# Reading a nanobody interface against L-dopachrome isomerase

The target is L-dopachrome isomerase from Spirurina.

Target sequence: MPIVTIATNLPENHFMEDFNVQFTRALSEIIGKPVDRISVQLTTNARLTHAGTNQPTCTIVIKAIKAFDRDRNVKYSSSIAKFMQDTVGILPEKCLIHFMNVDLDDISVNGTTMRILMNQ

Starting nanobody, numbered sequentially along the chain: EVQLVESGGGVVQPGGSLRLSCAASGSPLSFYINYWYRQAAGIERELIATITPPGGTTYVDSVKGRFTISRDNSENTMYLQMNSLRAEDTGLYYCAANLWYSYKSYEYWGQGTLVTVSS

Predicted starting complex, target first:
Amino acid sequence: MPIVTIATNLPENHFMEDFNVQFTRALSEIIGKPVDRISVQLTTNARLTHAGTNQPTCTIVIKAIKAFDRDRNVKYSSSIAKFMQDTVGILPEKCLIHFMNVDLDDISVNGTTMRILMNQ
Amino acid sequence: EVQLVESGGGVVQPGGSLRLSCAASGSPLSFYINYWYRQAAGIERELIATITPPGGTTYVDSVKGRFTISRDNSENTMYLQMNSLRAEDTGLYYCAANLWYSYKSYEYWGQGTLVTVSS
């Protein structure tokens, strides 16, 4: 169950109306998680800088169960950054991504933990 | 796939204006994120302006307030209006179009049009 938060200093009118749906589809293909398990929050117009500048930038936090490691993250980062560049023009050096593995006990839907929902 | 052709380059005096065009064929420009880049002699290519599919625009600081990117979807053409030109604006200007589709990135480039700012 990936939970994604994206913050950017770009205005809302730089993003297609269906951006979150398109990001979900791209992420599903990149990390191999079903689209119906992915949630995406986009925050535009954030007071966000990188390297002391106001150039277009974003931060992306991706929380998922047992999805991330050293070698996979290199490939994921390249693909996600390219998606952001090709859709909203954020350069890869301004696309900061935080990959977070989360425990089954630390993520919830339907009023209970994922450990209980998955019988584990 | 999209094919891009720039035009409108030329010689202009400092303080003058030029309008560059990027005519596209094969696919609508509005499907792509569109760019103007420039390259001065001996320097790496520099992104100067961006327009996204819904029409959001960004500029590097050196051209803000002087250059305007725009797109005419009915003519399938992107423009760069360059005002208050300076000698340091001299270079080869390229248009580019990028698309993410089916987890792949597609990049298309024009051949460039030369802008010379000299007295």
């Amino acid at each position: 169950m990936p939970i994604v938060t994206i913050a950017t200093n770009l205005p809302e009118n730089h993003f297609m109306e269906d951006f979150n749906v398109q990001f979900t589809r791209a992420l599903s293909e990149i990390i191999g998680k079903p689209v119906d398990r992915i949630s995406v929050q986009l925050t535009t117009n954030a007071r966000l800088t990188h390297a002391g500048t106001n150039q277009p930038t974003c931060t992306i936090v991706i929380k998922a169960i047992k999805a991330f490691d050293r070698d996979r993250n290199v490939k994921y980062s390249s693909s996600i950054a390219k998606f952001m560049q090709d859709t909203v023009g954020i350069l890869p050096e301004k696309c900061l991504i935080h990959f977070m593995n989360v425990d089954l006990d630390d993520i919830s839907v339907n009023g209970t933990t994922m450990r209980i929902l998955m019988n584990q | 796939e999209v094919q891009l052709v720039e035009s409108g380059g030329g010689v202009v005096q400092p303080g003058g204006s030029l309008r560059l065009s990027c005519a596209a064929s094969g696919s609508p420009l509005s499907f792509y994120i569109n760019y103007w880049y420039r390259q001065a002699a001996g320097i790496e290519r520099e992104l100067i302006a961006t327009i996204t599919p819904p029409g959001g625009t960004t500029y590097v600081d050196s051209v803000k307030g002087r250059f305007t990117i725009s797109r005419d979807n009915s003519e399938n053409t992107m423009y760069l209006q360059m005002n208050s030109l300076r000698a340091e604006d001299t270079g080869l200007y390229y248009c580019a179009a990028n698309l993410w589709y089916s987890y792949k990135s597609y990049e298309y480039w024009g051949q460039g049009t030369l802008v010379t700012v000299s007295s």

All structures and binding effects here are computed rather than measured, so they may be mistaken.

## Asn98Ser

What happens when Asn98, in the nanobody's CDR3 loop, becomes serine?

Result: The mutant ranks far lower than the starting design. Asn98 makes a hydrogen bond to target Asp86, whereas the serine version cannot be placed reliably on the target. A shorter side chain might reach less well in this version of the loop, but the cause is uncertain. The starting sequence remains the working design.

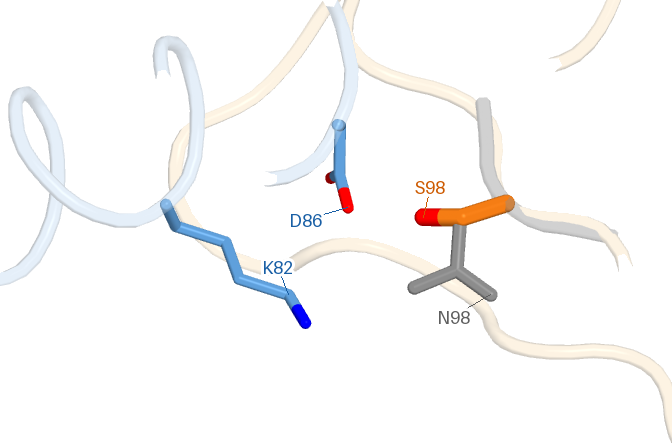
Asn98Ser is laid onto the earlier design's pose, with the old side chain gray, the new one orange, and target Lys82 and Asp86 blue. In every panel, a dashed line is a polar contact in that particular model; the text follows the consensus of the predictions, so the two can differ.

## Ser105Lys

How does lysine fare in place of Ser105, further along CDR3?

Result: This replacement is predicted to impair binding severely. Ser105 rests against target Lys82 and hydrogen-bonds to Asp86, and with lysine no dependable complex emerges. A long, positive side chain may be both crowded here and repelled by Lys82. Serine stays.

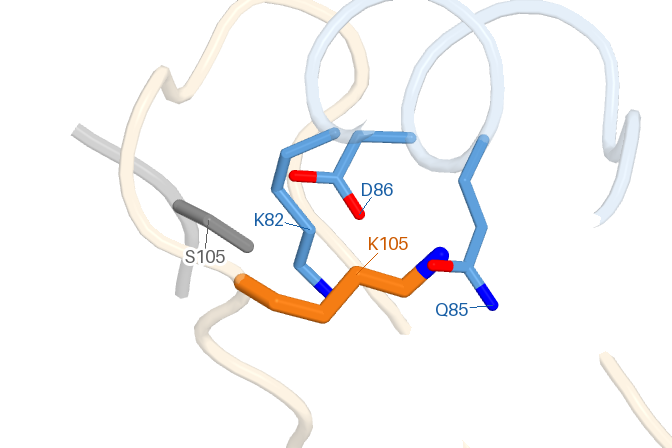
Ser105Lys is overlaid on the earlier pose beside target Lys82, Gln85 and Asp86.

## Trp100Ile

What follows from exchanging Trp100 in CDR3 for isoleucine?

Result: A much weaker binder is expected, so Trp100 stays. Its rings lie against Ile30, Ser79, Lys82 and Phe83 in the target's helices, while the mutant finds no convincing fit. Isoleucine is also hydrophobic, but probably too small to cover this patch.

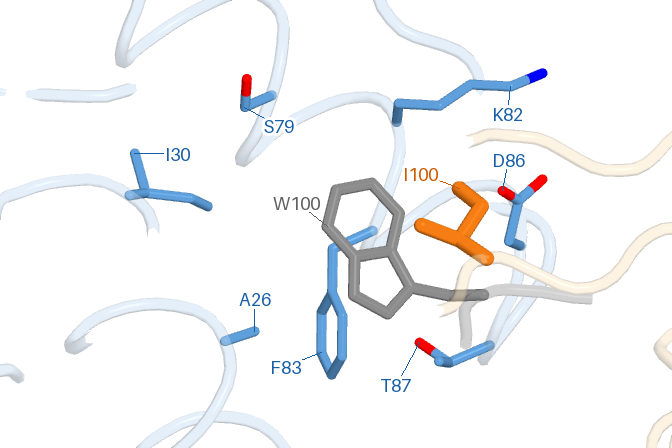
Trp100Ile is superimposed on the earlier pose among target Ile30, Ser79, Lys82 and Phe83.

## Leu99Arg

Next door in CDR3, what does arginine do in place of Leu99?

Result: It is predicted to improve binding, and Arg99 enters the working design. Both side chains only graze target Asp86, so direct contacts do not explain the gain. One possibility is a longer-range attraction between positive arginine and negative aspartate.

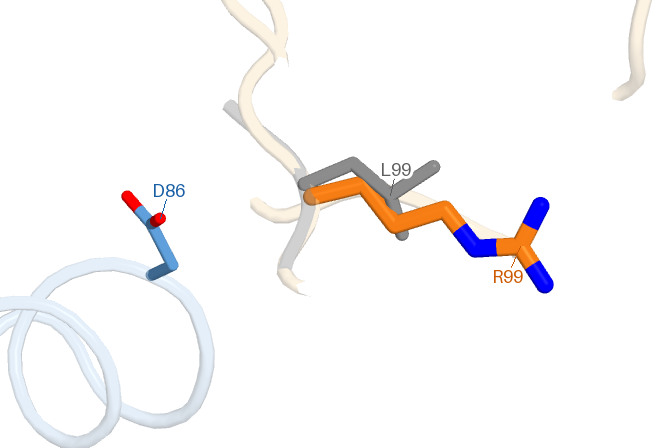
Leu99Arg is shown near target Asp86.

## Ser105His

With Arg99 in place, how does histidine compare with Ser105?

Result: Histidine is computed to be highly unfavorable and is dropped. Like serine, it touches target Lys82 and hydrogen-bonds to Asp86. However, binder Asn98 loses its bond to Asp86, and Trp100 loses contact with target Ile30. Taken with the lysine mutant, this suggests that bulk here disturbs the seating of CDR3.

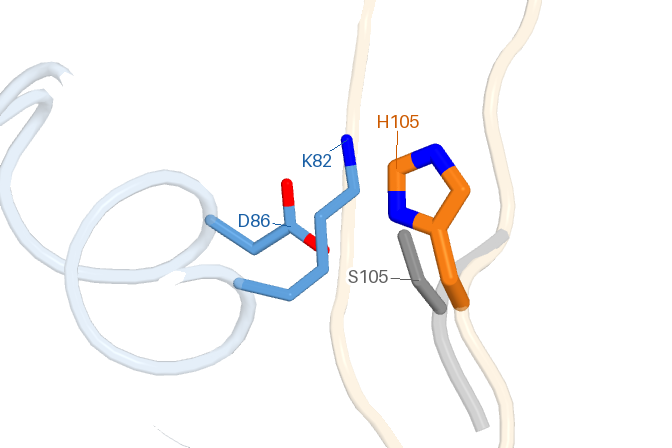
Ser105His appears with target Lys82 and Asp86.

## Tyr103Gly

What if Tyr103 in CDR3 becomes glycine, which has no side chain?

Result: The mutant ranks higher, and Gly103 joins Arg99 in the working design. Before the replacement, tyrosine leans on target Glu29; afterward, the glycine backbone hydrogen-bonds to that residue. Glycine's flexibility may help the loop settle against the helix, although the starting design makes such a bond even with tyrosine.

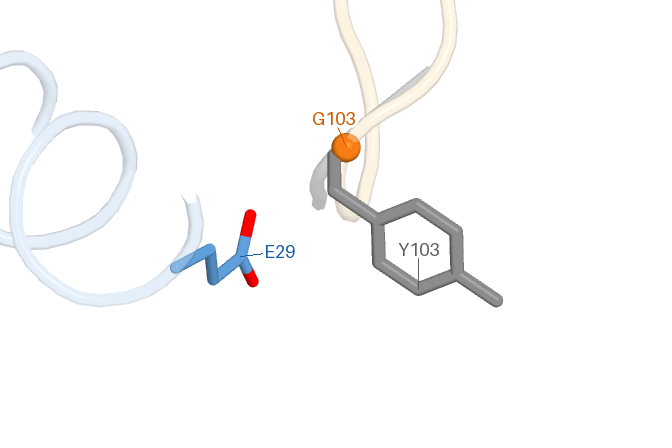
Tyr103Gly is drawn beside target Glu29.

## Asn98Ser with Arg99 and Gly103

How does serine at position 98 behave now that CDR3 has changed around it?

Result: Predicted binding is about the same, and Asn98 is retained. Serine hydrogen-bonds to target Asp86 just as asparagine does. The same replacement is very costly in the starting design, so its effect appears to depend on the rest of the loop.

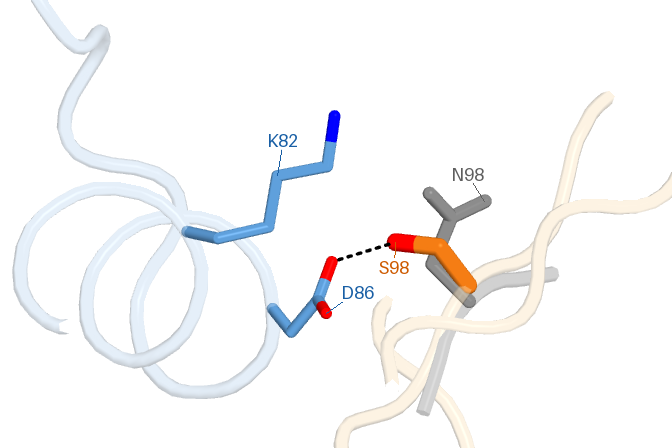
Asn98Ser is seen with target Lys82 and Asp86.

## Gly56Ser

Over in CDR2, what comes of replacing Gly56 with serine?

Result: The mutant is expected to be a far weaker binder, so glycine stays. Gly56 only brushes target Asn13 and His14, whereas serine presses on His14 and hydrogen-bonds to it. Binder Leu47 and Asn98 also gain packing on target Leu91 and Asp86, respectively.

Meanwhile, binder Thr52 loses its bond to the His14 backbone and its contact with target Val88, and binder Pro54 parts from His14. The added side chain seems to make its own bond at its neighbors' expense.

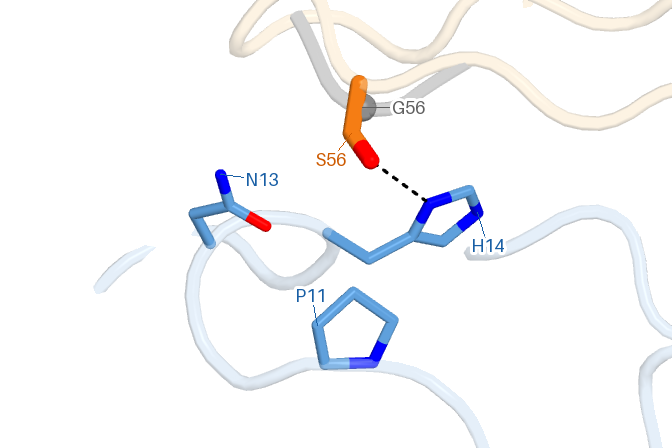
Gly56Ser is shown alongside target Pro11, Asn13 and His14.

## Thr52Trp

How does CDR2 respond to tryptophan in place of Thr52?

Result: A large loss of binding is predicted, and Thr52 is kept. Threonine fits against target His14 and Val88 and hydrogen-bonds to the His14 backbone. The tryptophan mutant has no trustworthy bound arrangement, plausibly because the rings need too much room and lack threonine's hydroxyl.

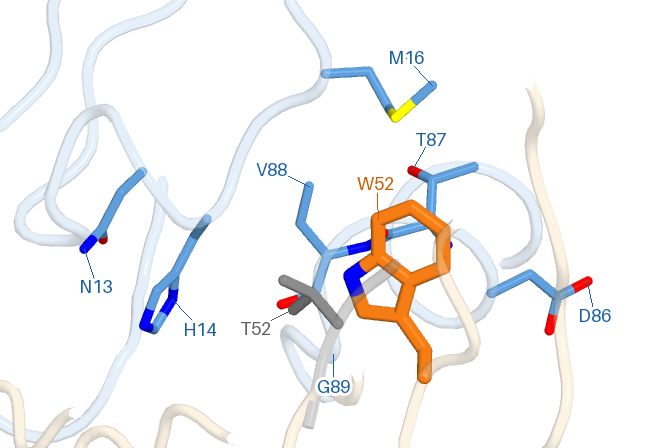
Thr52Trp appears among target His14, Met16, Thr87 and Val88.

## Trp100Arg

Back in CDR3, what is the effect of turning Trp100 into arginine?

Result: This mutant ranks far below the working design and is set aside. Tryptophan covers target Ile30, Ser79, Lys82 and Phe83, but with arginine the nanobody's placement becomes uncertain. Neither arginine's length nor isoleucine's hydrophobicity seems to substitute for a broad aromatic face.

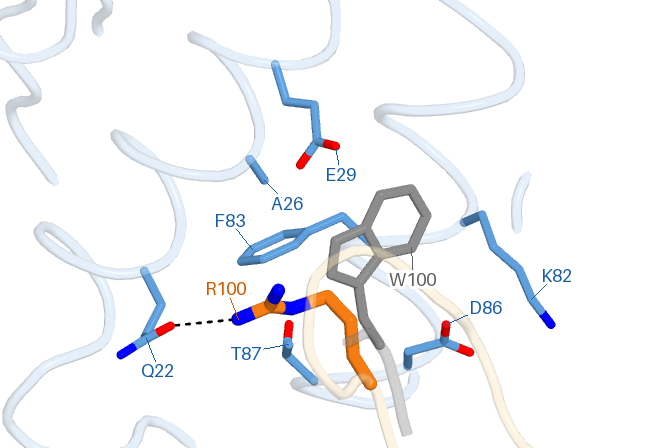
Trp100Arg is drawn with target Ala26, Glu29, Lys82 and Phe83.

## Asn98Tyr

What does tyrosine do in place of Asn98 in CDR3?

Result: It is computed to be strongly unfavorable, so asparagine remains. Tyrosine lies against target Asp86 but does not make asparagine's hydrogen bond to it. Covering a charged group without offering a bonding partner could account for the penalty.

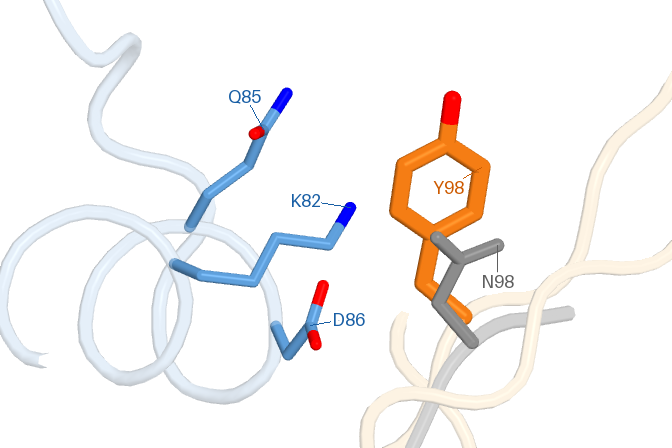
Asn98Tyr is shown with target Lys82, Gln85 and Asp86.

## Pro53Glu

How does the design fare when Pro53 in CDR2 becomes glutamate?

Result: The replacement is predicted to impair binding and is not kept. Both residues contact target Met16. A negative charge is probably a poorer neighbor for nonpolar methionine, and losing proline's rigid ring may loosen the loop.

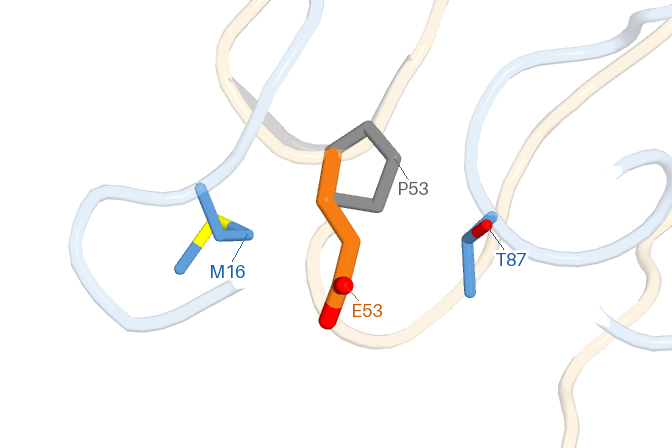
Pro53Glu sits beside target Met16 and Thr87.

## Pro53Phe

And what happens with phenylalanine at position 53?

Result: The mutant ranks lower, leaving Pro53 in place. Phenylalanine keeps the contact with target Met16 and adds Thr87. Binder Tyr35, Leu47 and Asn98 also gain packing on target Gly89, Leu91 and Asp86, respectively. These additions do not explain the decline, but since charged and hydrophobic replacements both fall short, proline's hold on the backbone may be what matters.

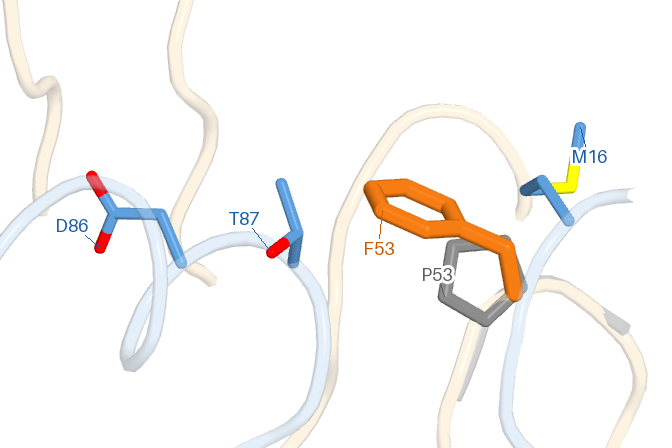
Pro53Phe is seen near target Met16, Asp86 and Thr87.

## Tyr35Asn

In CDR1, what follows from changing Tyr35 to asparagine?

Result: The mutant ranks about level with the working design, which keeps Tyr35. Tyrosine hydrogen-bonds to the backbone of target Gln85, while the shorter asparagine makes no lasting contact with the target. That bond apparently contributes little overall.

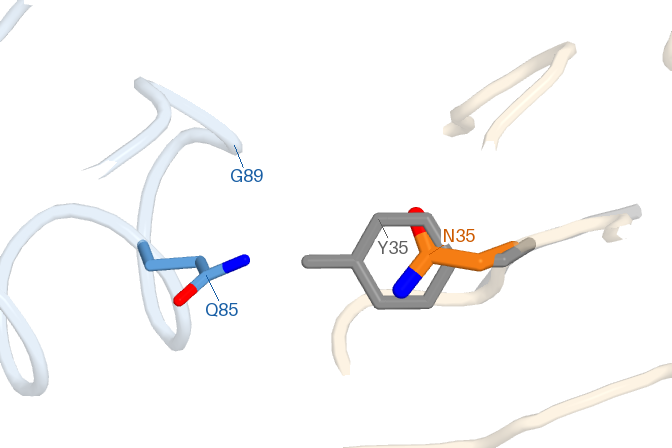
Tyr35Asn is drawn with target Gln85 and Gly89.

## Tyr35Ile

How does nonpolar isoleucine compare with Tyr35?

Result: The replacement is computed to be roughly neutral, and tyrosine again stays. Isoleucine gives up the bond to target Gln85 and forms no consistent contact of its own, though binder Asn98 gains packing on target Asp86. Position 35 seems tolerant of quite different chemistry.

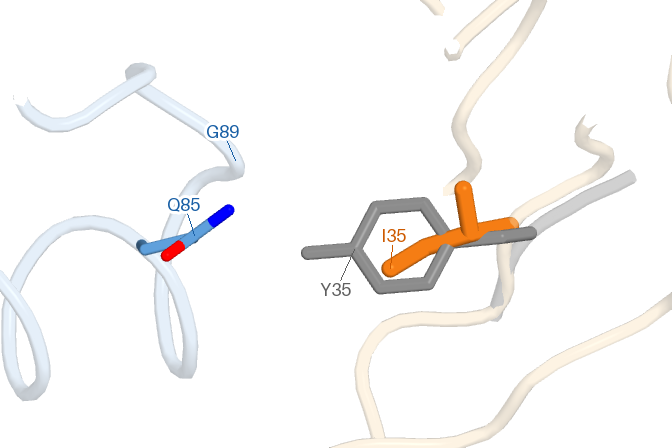
Tyr35Ile appears near target Gln85 and Gly89.

## Thr52Asn

What if Thr52 in CDR2 becomes another polar residue, asparagine?

Result: A much weaker binder is expected, and the replacement is discarded. Threonine's bond to the target His14 backbone and its fit against His14 and Val88 give way to a poorly defined complex. Polarity alone seems insufficient, perhaps because asparagine has a different shape and holds its polar atoms further out.

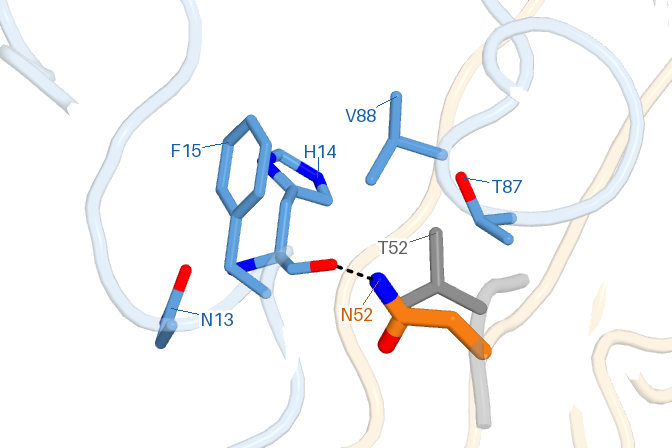
Thr52Asn is shown among target Asn13, His14, Phe15 and Val88.

## Thr52Val

What does valine, with a methyl where threonine has a hydroxyl, do at position 52?

Result: It is computed to be unfavorable, though less so than tryptophan or asparagine. Valine preserves the packing on target His14 and Val88 but loses the hydrogen bond to the His14 backbone. The comparison suggests that the compact, branched shape and the hydroxyl each contribute. Thr52 stays.

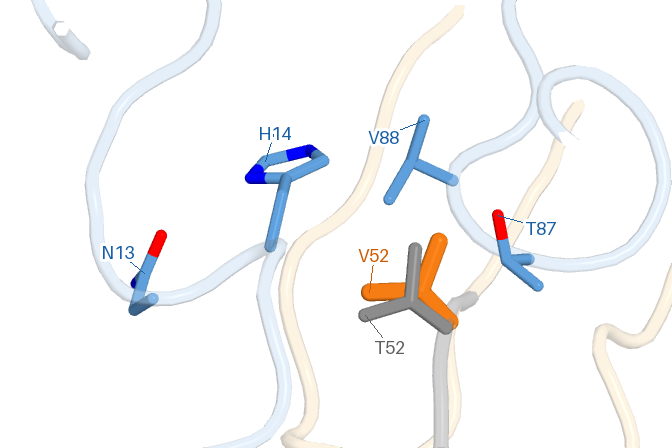
Thr52Val is seen with target Asn13, His14, Thr87 and Val88.

## Asn98Trp

How does CDR3 respond when Asn98 becomes tryptophan?

Result: Little change in binding is predicted, and the working design keeps Asn98. The hydrogen bond to target Asp86 disappears, and tryptophan rests on Gln85 instead. The bond is therefore not always needed. Tryptophan may compensate through its new contact while avoiding tyrosine's placement against the charged aspartate.

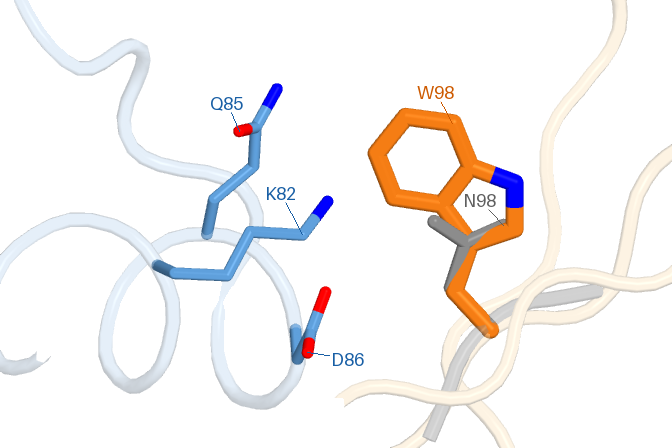
Asn98Trp is drawn beside target Lys82, Gln85 and Asp86.

## Ile33Val

What comes of shortening Ile33 in CDR1 to valine?

Result: This mutant is expected to be a stronger binder, and Val33 is carried forward. Valine retains isoleucine's contacts with target Asp86 and Val88 and adds Thr87. Binder Tyr35, framework Leu47 and Asn98 gain packing on target Gly89, Leu91 and Asp86, respectively. The smaller side chain may let the surfaces sit closer, although those gains elsewhere also occur with Pro53Phe and cannot alone explain the improvement.

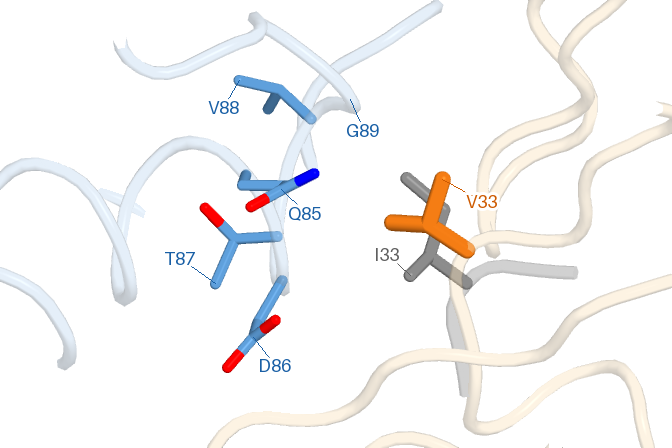
Ile33Val appears with target Asp86, Thr87, Val88 and Gly89.

## What this target wants from a binder

The best design overall combines Ile33Val, Leu99Arg and Tyr103Gly. It ranks far higher than the start, and its interface is modelled with confidence.

Final sequence: EVQLVESGGGVVQPGGSLRLSCAASGSPLSFYVNYWYRQAAGIERELIATITPPGGTTYVDSVKGRFTISRDNSENTMYLQMNSLRAEDTGLYYCAANRWYSGKSYEYWGQGTLVTVSS

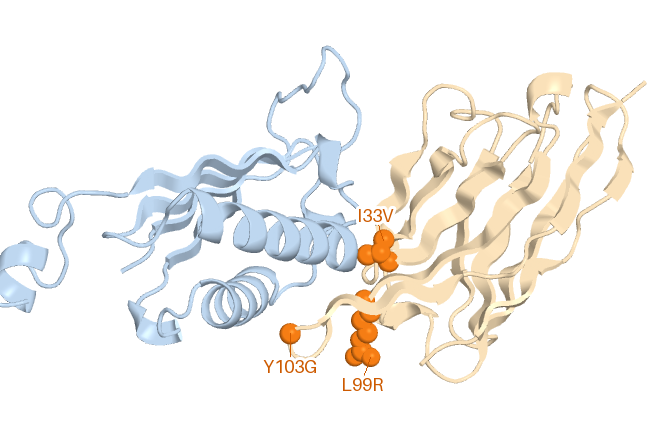
The whole final complex shows the target in pale blue and the binder in pale orange, with Ile33Val, Leu99Arg and Tyr103Gly as orange spheres.

Against the target's helices, the predictions favor a broad aromatic side chain at binder position 100. In the final design, Trp100 spans target Ala26, Ile30, Lys82, Phe83 and Asp86. They also favor small, polar Ser105 beside target Lys82 and Asp86, arginine at the lightly contacting position 99, and glycine at 103. Asn98 hydrogen-bonds to Asp86; serine and tryptophan are tolerated there once Arg99 and Gly103 are present, but tyrosine is not.

In CDR2, the predictions favor Thr52 for both shape and hydroxyl, rigid Pro53 against target Met16, and no side chain at 56. Pro54 also lies against target His14, Phe15 and Met16, but is untested. In CDR1, compact, hydrophobic Val33 suits the stretch from target Asp86 to Val88, while position 35 is permissive.

The predictions argue against bulk at 52 or 105, against isoleucine or arginine at 100, and against giving up Pro53 or Gly56, even when the replacement makes new contacts.